The target is a leucine-rich repeat domain-containing protein from Eubacteriales, or possibly one domain of it.

Target sequence: MQLEYDIRDDKTAVITRIPQPEAVIVLPSFVEGCPVTEIGTDVISLGKKSIAREIVLPETLIKISERAFTDLRYLKKLSLPAGLKEIADFGIFTCPDLTELYIPASVVTFGQCAFGYMYEHARAYKLNYFTLLCEKDSQAEKYAKEQKIVYRNI

Starting minibinder sequence: DLLELLEEISKNPSDDFEAFFKYNINRLQHILNYEDIDDEDLEEFIEEIYEDAKEMLEEIKEQ

Structure prediction before any mutation:
Amino acid sequence: MQLEYDIRDDKTAVITRIPQPEAVIVLPSFVEGCPVTEIGTDVISLGKKSIAREIVLPETLIKISERAFTDLRYLKKLSLPAGLKEIADFGIFTCPDLTELYIPASVVTFGQCAFGYMYEHARAYKLNYFTLLCEKDSQAEKYAKEQKIVYRNI
Amino acid sequence: DLLELLEEISKNPSDDFEAFFKYNINRLQHILNYEDIDDEDLEEFIEEIYEDAKEMLEEIKEQ
């Protein structure tokens, strides 16, 4: 599977594009010896055309950027690593088959409609049949309470 | 024309329009930088945005 990426001045990497997503996407922890710390804005340009059903994010990942995982109509499983800190605006959005998502307590920054929402008919709606799995007192729990997203503590 | 629809909708700004703009328009601007996007897929995406903008305007007029 081809990946496009940028190496930053601090020797970290951003995955900027996945032109031909496969059904199972396993992203590398390092590219050119640099840790992958970010999934870039709009990394999958037309998610509606994607066959992706599972995405495994690298343990090095810190940030899921704006609209990274959007419109992935067949996505059933998304594995978030324990070091993840931020899910930006629409970071995990319009993934109707993703009925459960575990968000580790390390995630402390959530953007607009960061998860648990779907775009349809010119509006953003909360997903039916979605449950957040989170630790008690985590920022993910707080976000779910504020947004009225169904959640369960683990 | 999509631009004309967006101008008319902007006269009645809403949270729905802001979300629409951040999600659809910014995404369109991003993918227009790539030469390997199939023209038919791009046209379909633009048509979806246009139809959503028309729906928003119709709802504004019903208020």

All structures and binding outcomes here are computer predictions, not measurements.

We begin with the starting design as the baseline and make K22L and R27Y in the binder's second helix. K22 rests against target F90 and hydrogen bonds to target Q112 and, through backbone, R67. Binder R27 only grazes the surface around target D42 and T70. The mutant ranks worse, and the model cannot place it reliably. Losing the lysine's polar tip may matter, but so may the added ring.

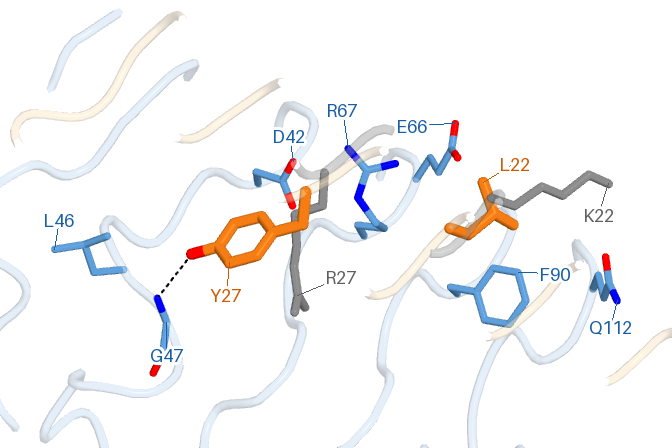
K22L and R27Y near target D42, R67, F90 and Q112, with old side chains gray, new ones orange and target residues blue. Throughout, dashed lines are the polar contacts of just the one model drawn; the text goes by what most predictions agree on, which may be fewer bonds.

Now take H30A with D41L. Binder H30, in helix 2, lies against target D42, while binder D41, in helix 3, forms a salt bridge with target K49. This pair is strongly disfavored by the calculation, and no dependable complex emerges. Both mutations put hydrocarbon where a polar group faces a charge, a plausible cost at either site.

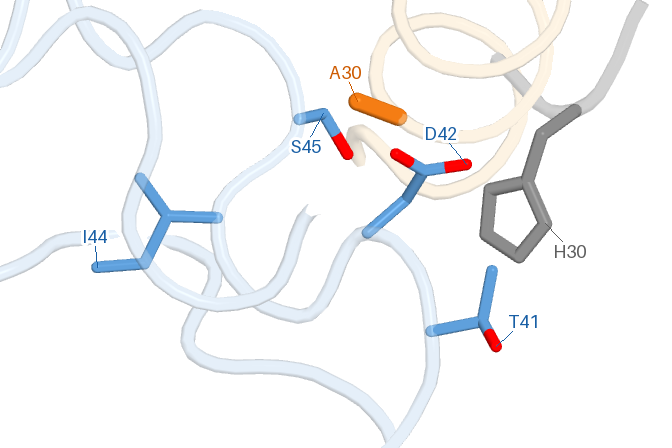
H30A, overlaid on the baseline's pose, beside target T41, D42 and S45.

The next mutant combines Y23E, R27K, D41T and E48M. Binder Y23 nestles among target R67, T70, F90, F93 and Y119 and hydrogen bonds to T70, whereas R27 makes only glancing contact. Binder D41 and E48 pair with target K49 and K48. The mutant scores far below the baseline, with its placement uncertain. A carboxylate should suit the aromatic patch poorly, although the removal of acids facing the lysines could also be responsible.

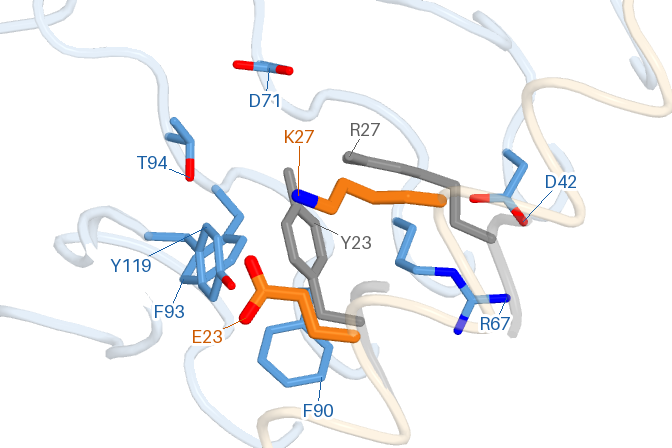
Y23E and R27K, overlaid on the baseline's pose, near target D42, R67, F90, F93 and Y119.

E59R reverses a charge late in helix 3, where the binder's glutamate makes a salt bridge with target R123. The mutant ranks about level with the baseline, which stays in place. The new arginine hydrogen bonds to the backbone of target H121 and A122 and lies against A122 and R123. Elsewhere, binder Y23 gains a hydrogen bond to target D71 but leaves R67, and binder K22 loses its bond to target Q112. The backbone bonds may offset the lost salt bridge and the nearby positive charge.

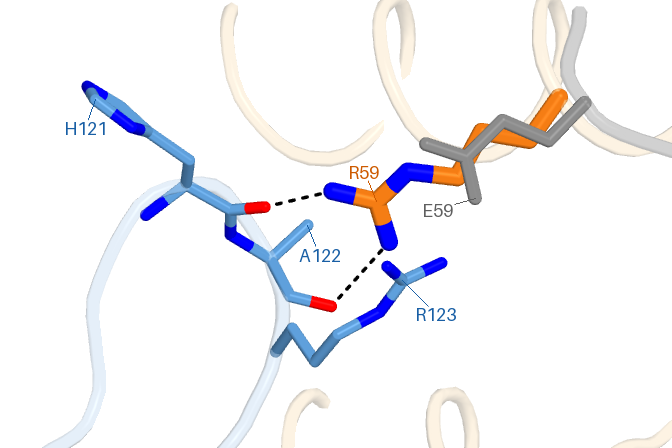
E59R beside target H121, A122 and R123.

Consider H30Y with E55S. Binder H30 sits against target D42, and binder E55, in helix 3, just brushes target H121. The result is a much poorer predicted binder with no settled pose. Tyrosine may be too large for the histidine's site, and serine tends to weaken a helix.

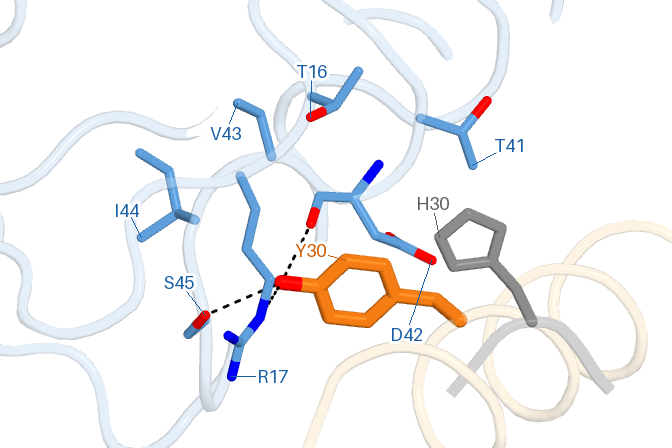
H30Y near target T41, D42, I44 and S45.

Y23T, N26Q, H30T and D52L arrive together. Binder Y23 occupies the aromatic patch, N26 skims target D42 and R67, and H30 meets D42. In helix 3, binder D52 touches target A122 and hydrogen bonds to Y119. The mutant ranks far worse and cannot be positioned with confidence. Threonine is too short to cover what tyrosine covers, which is one possible cause among several.

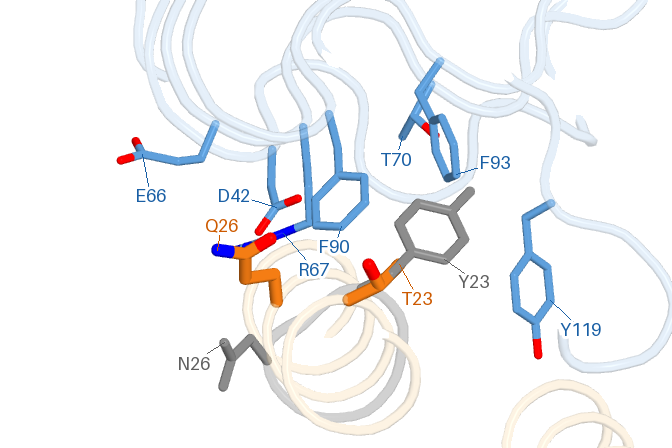
Y23T and N26Q, overlaid on the baseline's pose, near target D42, R67, F90, F93 and Y119.

In K22D with D52I, the binder residues replaced are the lysine touching target R67, F90 and Q112 and the aspartate bonded to target Y119. This is expected to reduce affinity sharply, and the binding geometry is unresolved. Aspartate lacks the lysine's reach, and isoleucine cannot accept a hydrogen bond, so either could contribute.

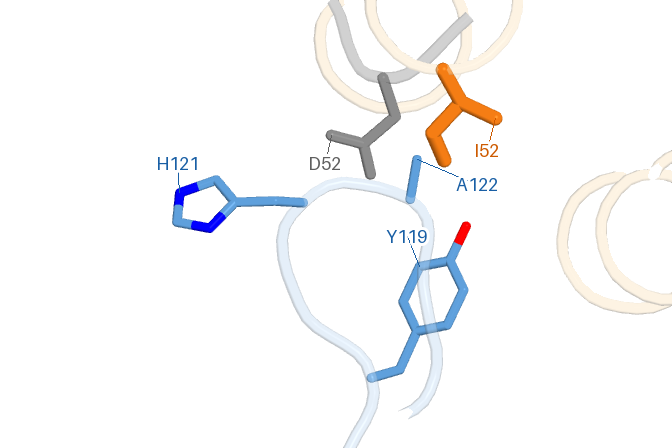
D52I beside target Y119, H121 and A122.

D16N and D41Q turn acids into amides. Binder D16, early in helix 2, forms a salt bridge with target R123, as binder D41 does with target K49. The calculation disfavors the mutant and offers no trustworthy pose. Amides can still hydrogen bond, so the missing charge at one or both sites is a reasonable suspect.

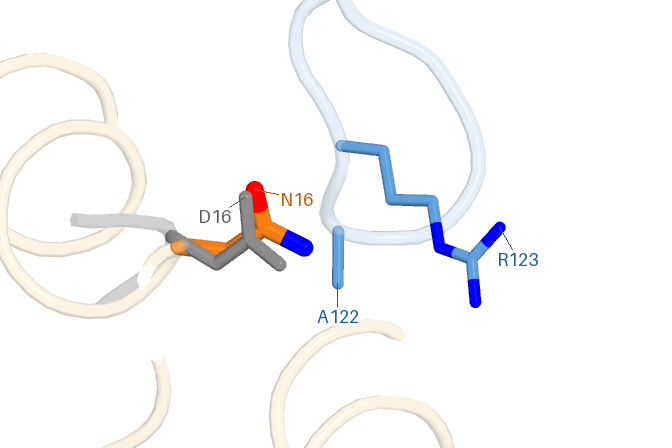
D16N next to target A122 and R123.

Next come A19S and Y34Q. Binder A19, in helix 2, scarcely reaches target F90 and Q112, and Y34, in the following loop, leans on target R17. The mutant scores well below the baseline, and its docking is uncertain. Serine adds polarity beside a phenyl ring and glutamine removes an aromatic face from an arginine, but their effects cannot be separated.

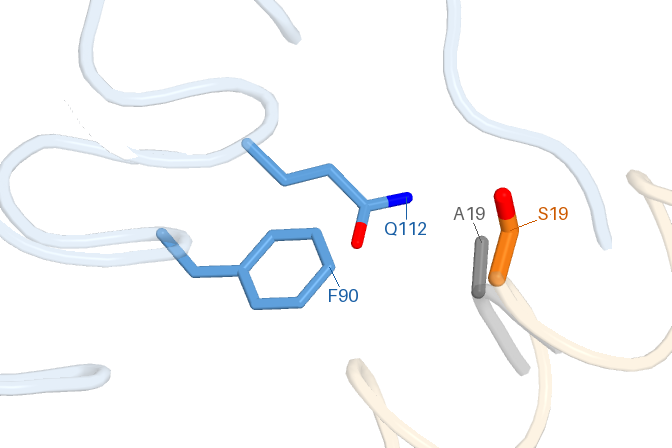
A19S, overlaid on the baseline's pose, near target F90 and Q112.

R27K is now paired with E59R. Binder R27 lightly touches target D42, S45, R67, T70 and D71, and binder E59 pairs with target R123. The mutant ranks better, and both mutations enter the baseline. K27 settles against target D42, S45 and R67, hydrogen bonding to T70 and the backbone of S45. Binder R59 again bonds to the backbone of target H121 and A122. Binder Y23 gains a hydrogen bond to target D71, while H30 gains one to target D42 and touches T41. Since E59R alone is neutral, the lysine probably supplies the gain, perhaps because its compact tip fits this polar site better than arginine's. The pair could also act together.

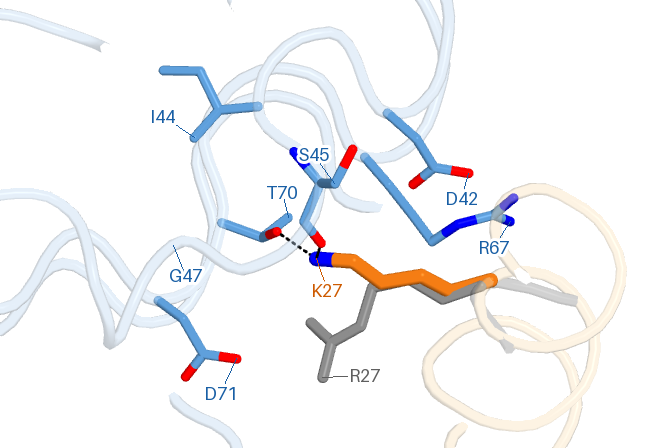
R27K among target D42, S45, R67, T70 and D71.

On this baseline we make A19T, H30Y, D52K and M56W. Binder A19 touches target F90, H30 hydrogen bonds to target D42, and D52 bonds to target Y119. Binder D52 and M56 both contact target A122. The mutant is heavily disfavored by the calculation, with no reliable arrangement of the chains. Crowding by the larger rings and the charge reversal at binder position 52 are both possible causes.

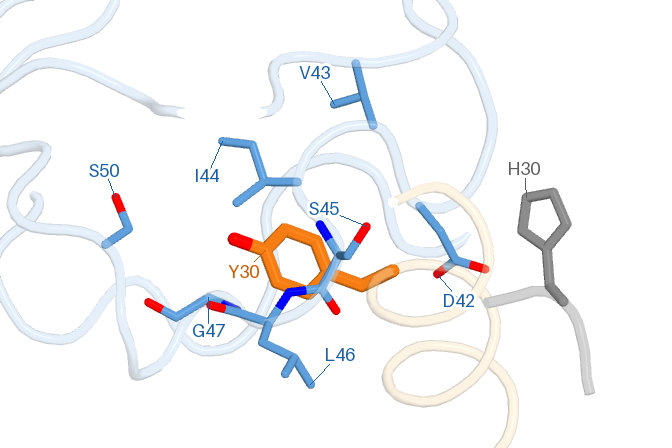
H30Y, overlaid on the baseline's pose, near target D42, I44, S45 and L46.

K27L changes only the binder lysine that lies against target D42, S45 and R67 and bonds to S45 and T70. It is expected to reduce affinity. Leucine retains contact with target D42 alone, while binder Y23 loses target R67 and binder H30 loses target T41. The site appears to want a well-placed hydrogen bond donor, since leucine has none and the earlier arginine hardly engages.

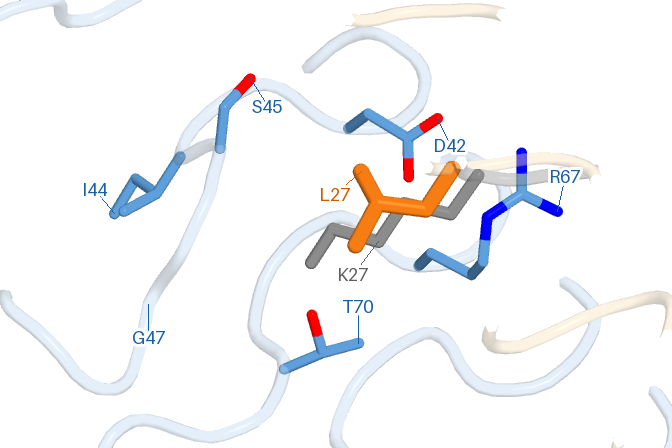
K27L among target D42, S45, R67 and T70.

Another mutant carries Y23I, L42N, E48Q and D52N. Binder Y23 sits in the aromatic patch, bonded to target D71, and binder L42 grazes target L46 from helix 3. Binder E48 pairs with target K48, and D52 bonds to target Y119. The mutant ranks far below the baseline and has no convincing pose. Hydrophobicity alone may not replace the tyrosine, though neutralized acids and a polar substitute for leucine confound that reading.

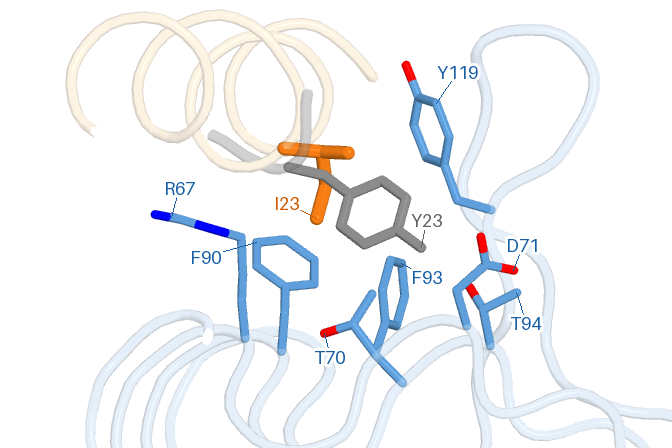
Y23I among target R67, T70, D71, F90, F93 and Y119.

N24Y replaces a helix 2 asparagine that touches and hydrogen bonds to target Y119. This gives a poorer predicted binder. The new ring still contacts target Y119, but the hydrogen bond is gone, as is the one from binder D52. A small polar side chain seems to serve here better than extra aromatic surface.

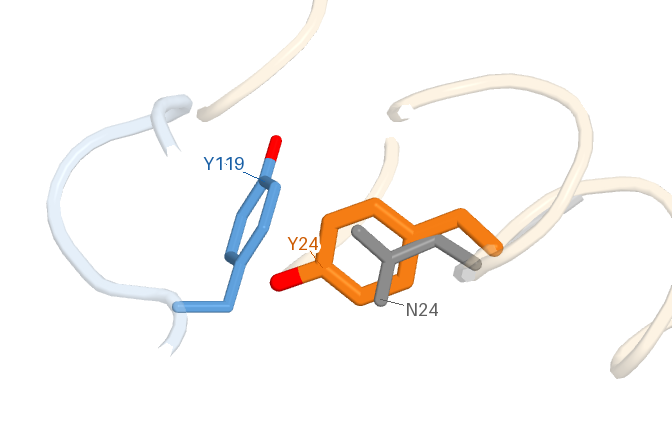
N24Y beside target Y119.

Now try Y34Q with E55H. In the baseline, binder Y34 rests on target R17 and S45, and binder E55 on target H121. The mutant scores below the baseline. Q34 keeps contact with target R17 and hydrogen bonds to S45, H55 stays against target H121, and binder K27 loses its packing against S45. The contacts do not clearly explain the drop, and they show that a new hydrogen bond need not improve a design.

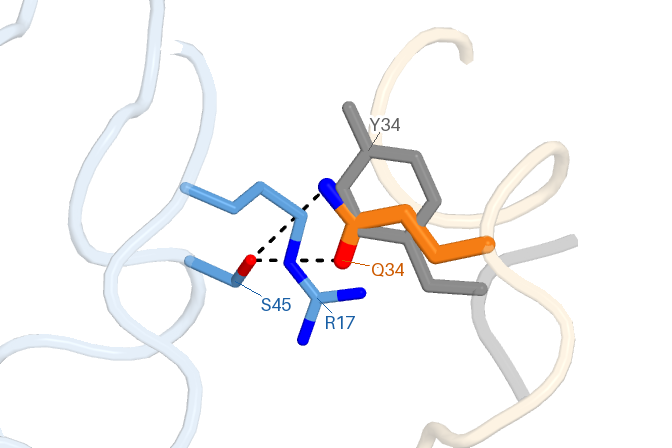
Y34Q with target R17 and S45.

M56L exchanges the helix 3 methionine lying against target A122. The mutation is favored by the calculation and joins the baseline. Leucine touches the same alanine, binder D52 trades its hydrogen bond to target Y119 for one to the backbone of A122, and binder Y23 packs against target F90. The less flexible leucine may seat the helix better, although its own contacts reveal little. Evidently the bond from binder D52 to target Y119 is dispensable.

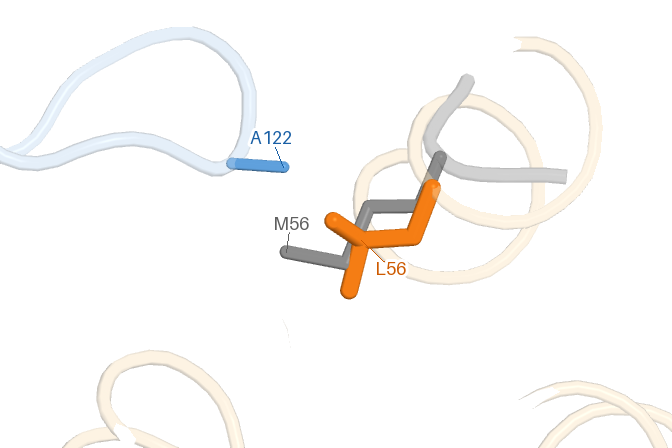
M56L next to target A122.

D16K, A19E, Y23A and D36Y follow. Binder D16 pairs with target R123, A19 skims target F90 and Q112, and Y23 fills the aromatic patch. In the loop, binder D36 pairs with target R17, close to the like charge of target E4. The mutant is a far poorer predicted binder, and the model finds no firm placement. Removing the tyrosine ring and the acidic partners of both arginines offers several plausible explanations.

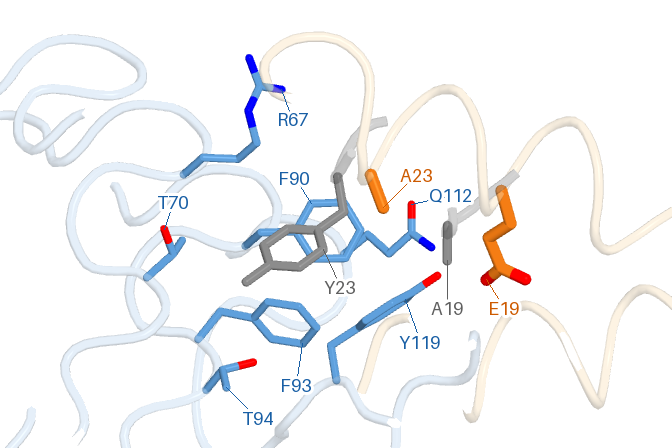
Y23A and A19E, overlaid on the baseline's pose, near target F90, F93, Q112 and Y119.

Consider Y23Q, K27H, Y34W and R59S. Binder Y23 and K27 hydrogen bond around target D71, T70 and S45, binder Y34 leans on target R17, and binder R59 bonds to the backbone of target H121 and A122. A large reduction in affinity is expected, and the pose is indeterminate. Changing the neighboring tyrosine and lysine may disrupt the middle of the interface, but no mutation is isolated.

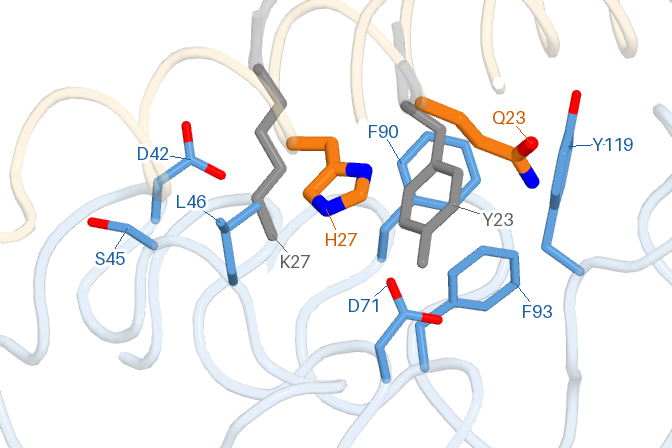
Y23Q and K27H, overlaid on the baseline's pose, near target D42, S45, D71, F90 and F93.

D15E, D16E, A19I and I31L all lie in helix 2. Binder D15 has no persistent target contact, D16 pairs with target R123, A19 hardly reaches target F90 and Q112, and I31 lies against target S45 and L46. The mutant scores above the baseline, and all its mutations are kept. I19 packs against target F90, Q112, Y119 and A124, while L31 keeps its predecessor's partners. Binder E15 and E16 only brush target Q112 and R123, so the salt bridge is given up. Binder H30 shifts its hydrogen bond from target D42 to the backbone of T41. Filling the space beside target F90 is an attractive explanation, but the credit belongs to the set.

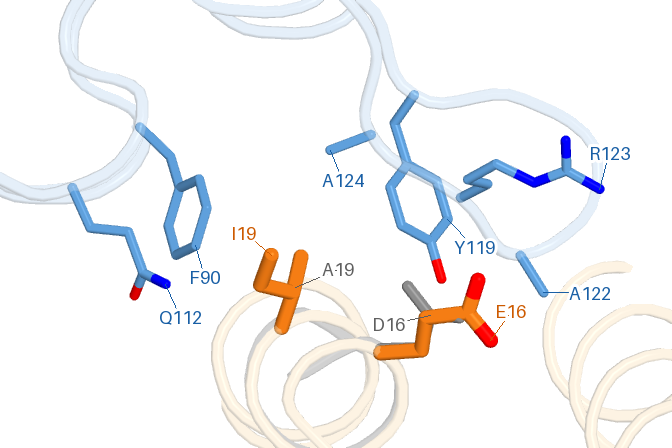
A19I and D16E near target F90, Q112, Y119, R123 and A124.

This mutant is the best design overall, carrying D15E, D16E, A19I, R27K, I31L, M56L and E59R. It ranks far better than the start, and its interface is predicted with confidence.

Final sequence: DLLELLEEISKNPSEEFEIFFKYNINKLQHLLNYEDIDDEDLEEFIEEIYEDAKELLERIKEQ

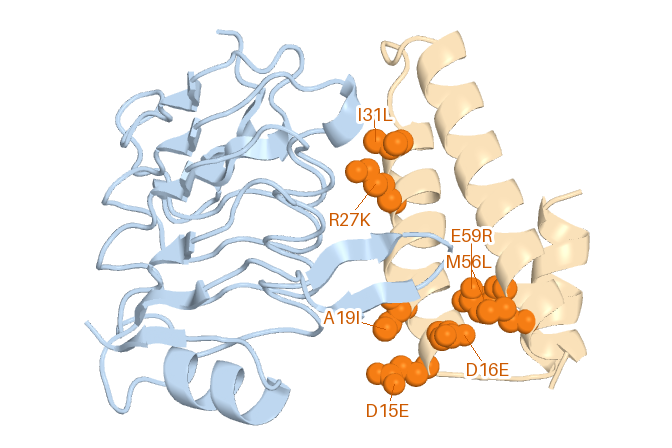
The final complex, with the target pale blue, the binder pale orange and side chains that differ from the start shown as orange spheres.

For this target, the predictions favor a helix that covers the aromatic patch of F90, F93 and Y119 and makes well-placed hydrogen bonds beside it. Binder Y23 is central to that patch, with I19 and the long side chain of K22 alongside. Every mutant lacking Y23 ranks far worse, though each has other changes too. Single mutations support lysine over leucine at binder position 27, facing target S45 and T70, asparagine over tyrosine at 24, and leucine over methionine at 56.

Around this center, the favored design keeps binder H30 by target T41 and D42, hydrophobic L31 and F45 against target L46, and Y34 and D36 on target R17. Binder acids D41, E44 and E48 face target K49 and K48, while binder D52 and R59 bond to the backbone around target A122. Salt bridges to target R123 appear optional. The predictions argue against swapping the binder's hydrogen bonding residues for hydrophobic or bulky ones and, less certainly, against removing Y23, H30, D52 or the acids facing the target's lysines.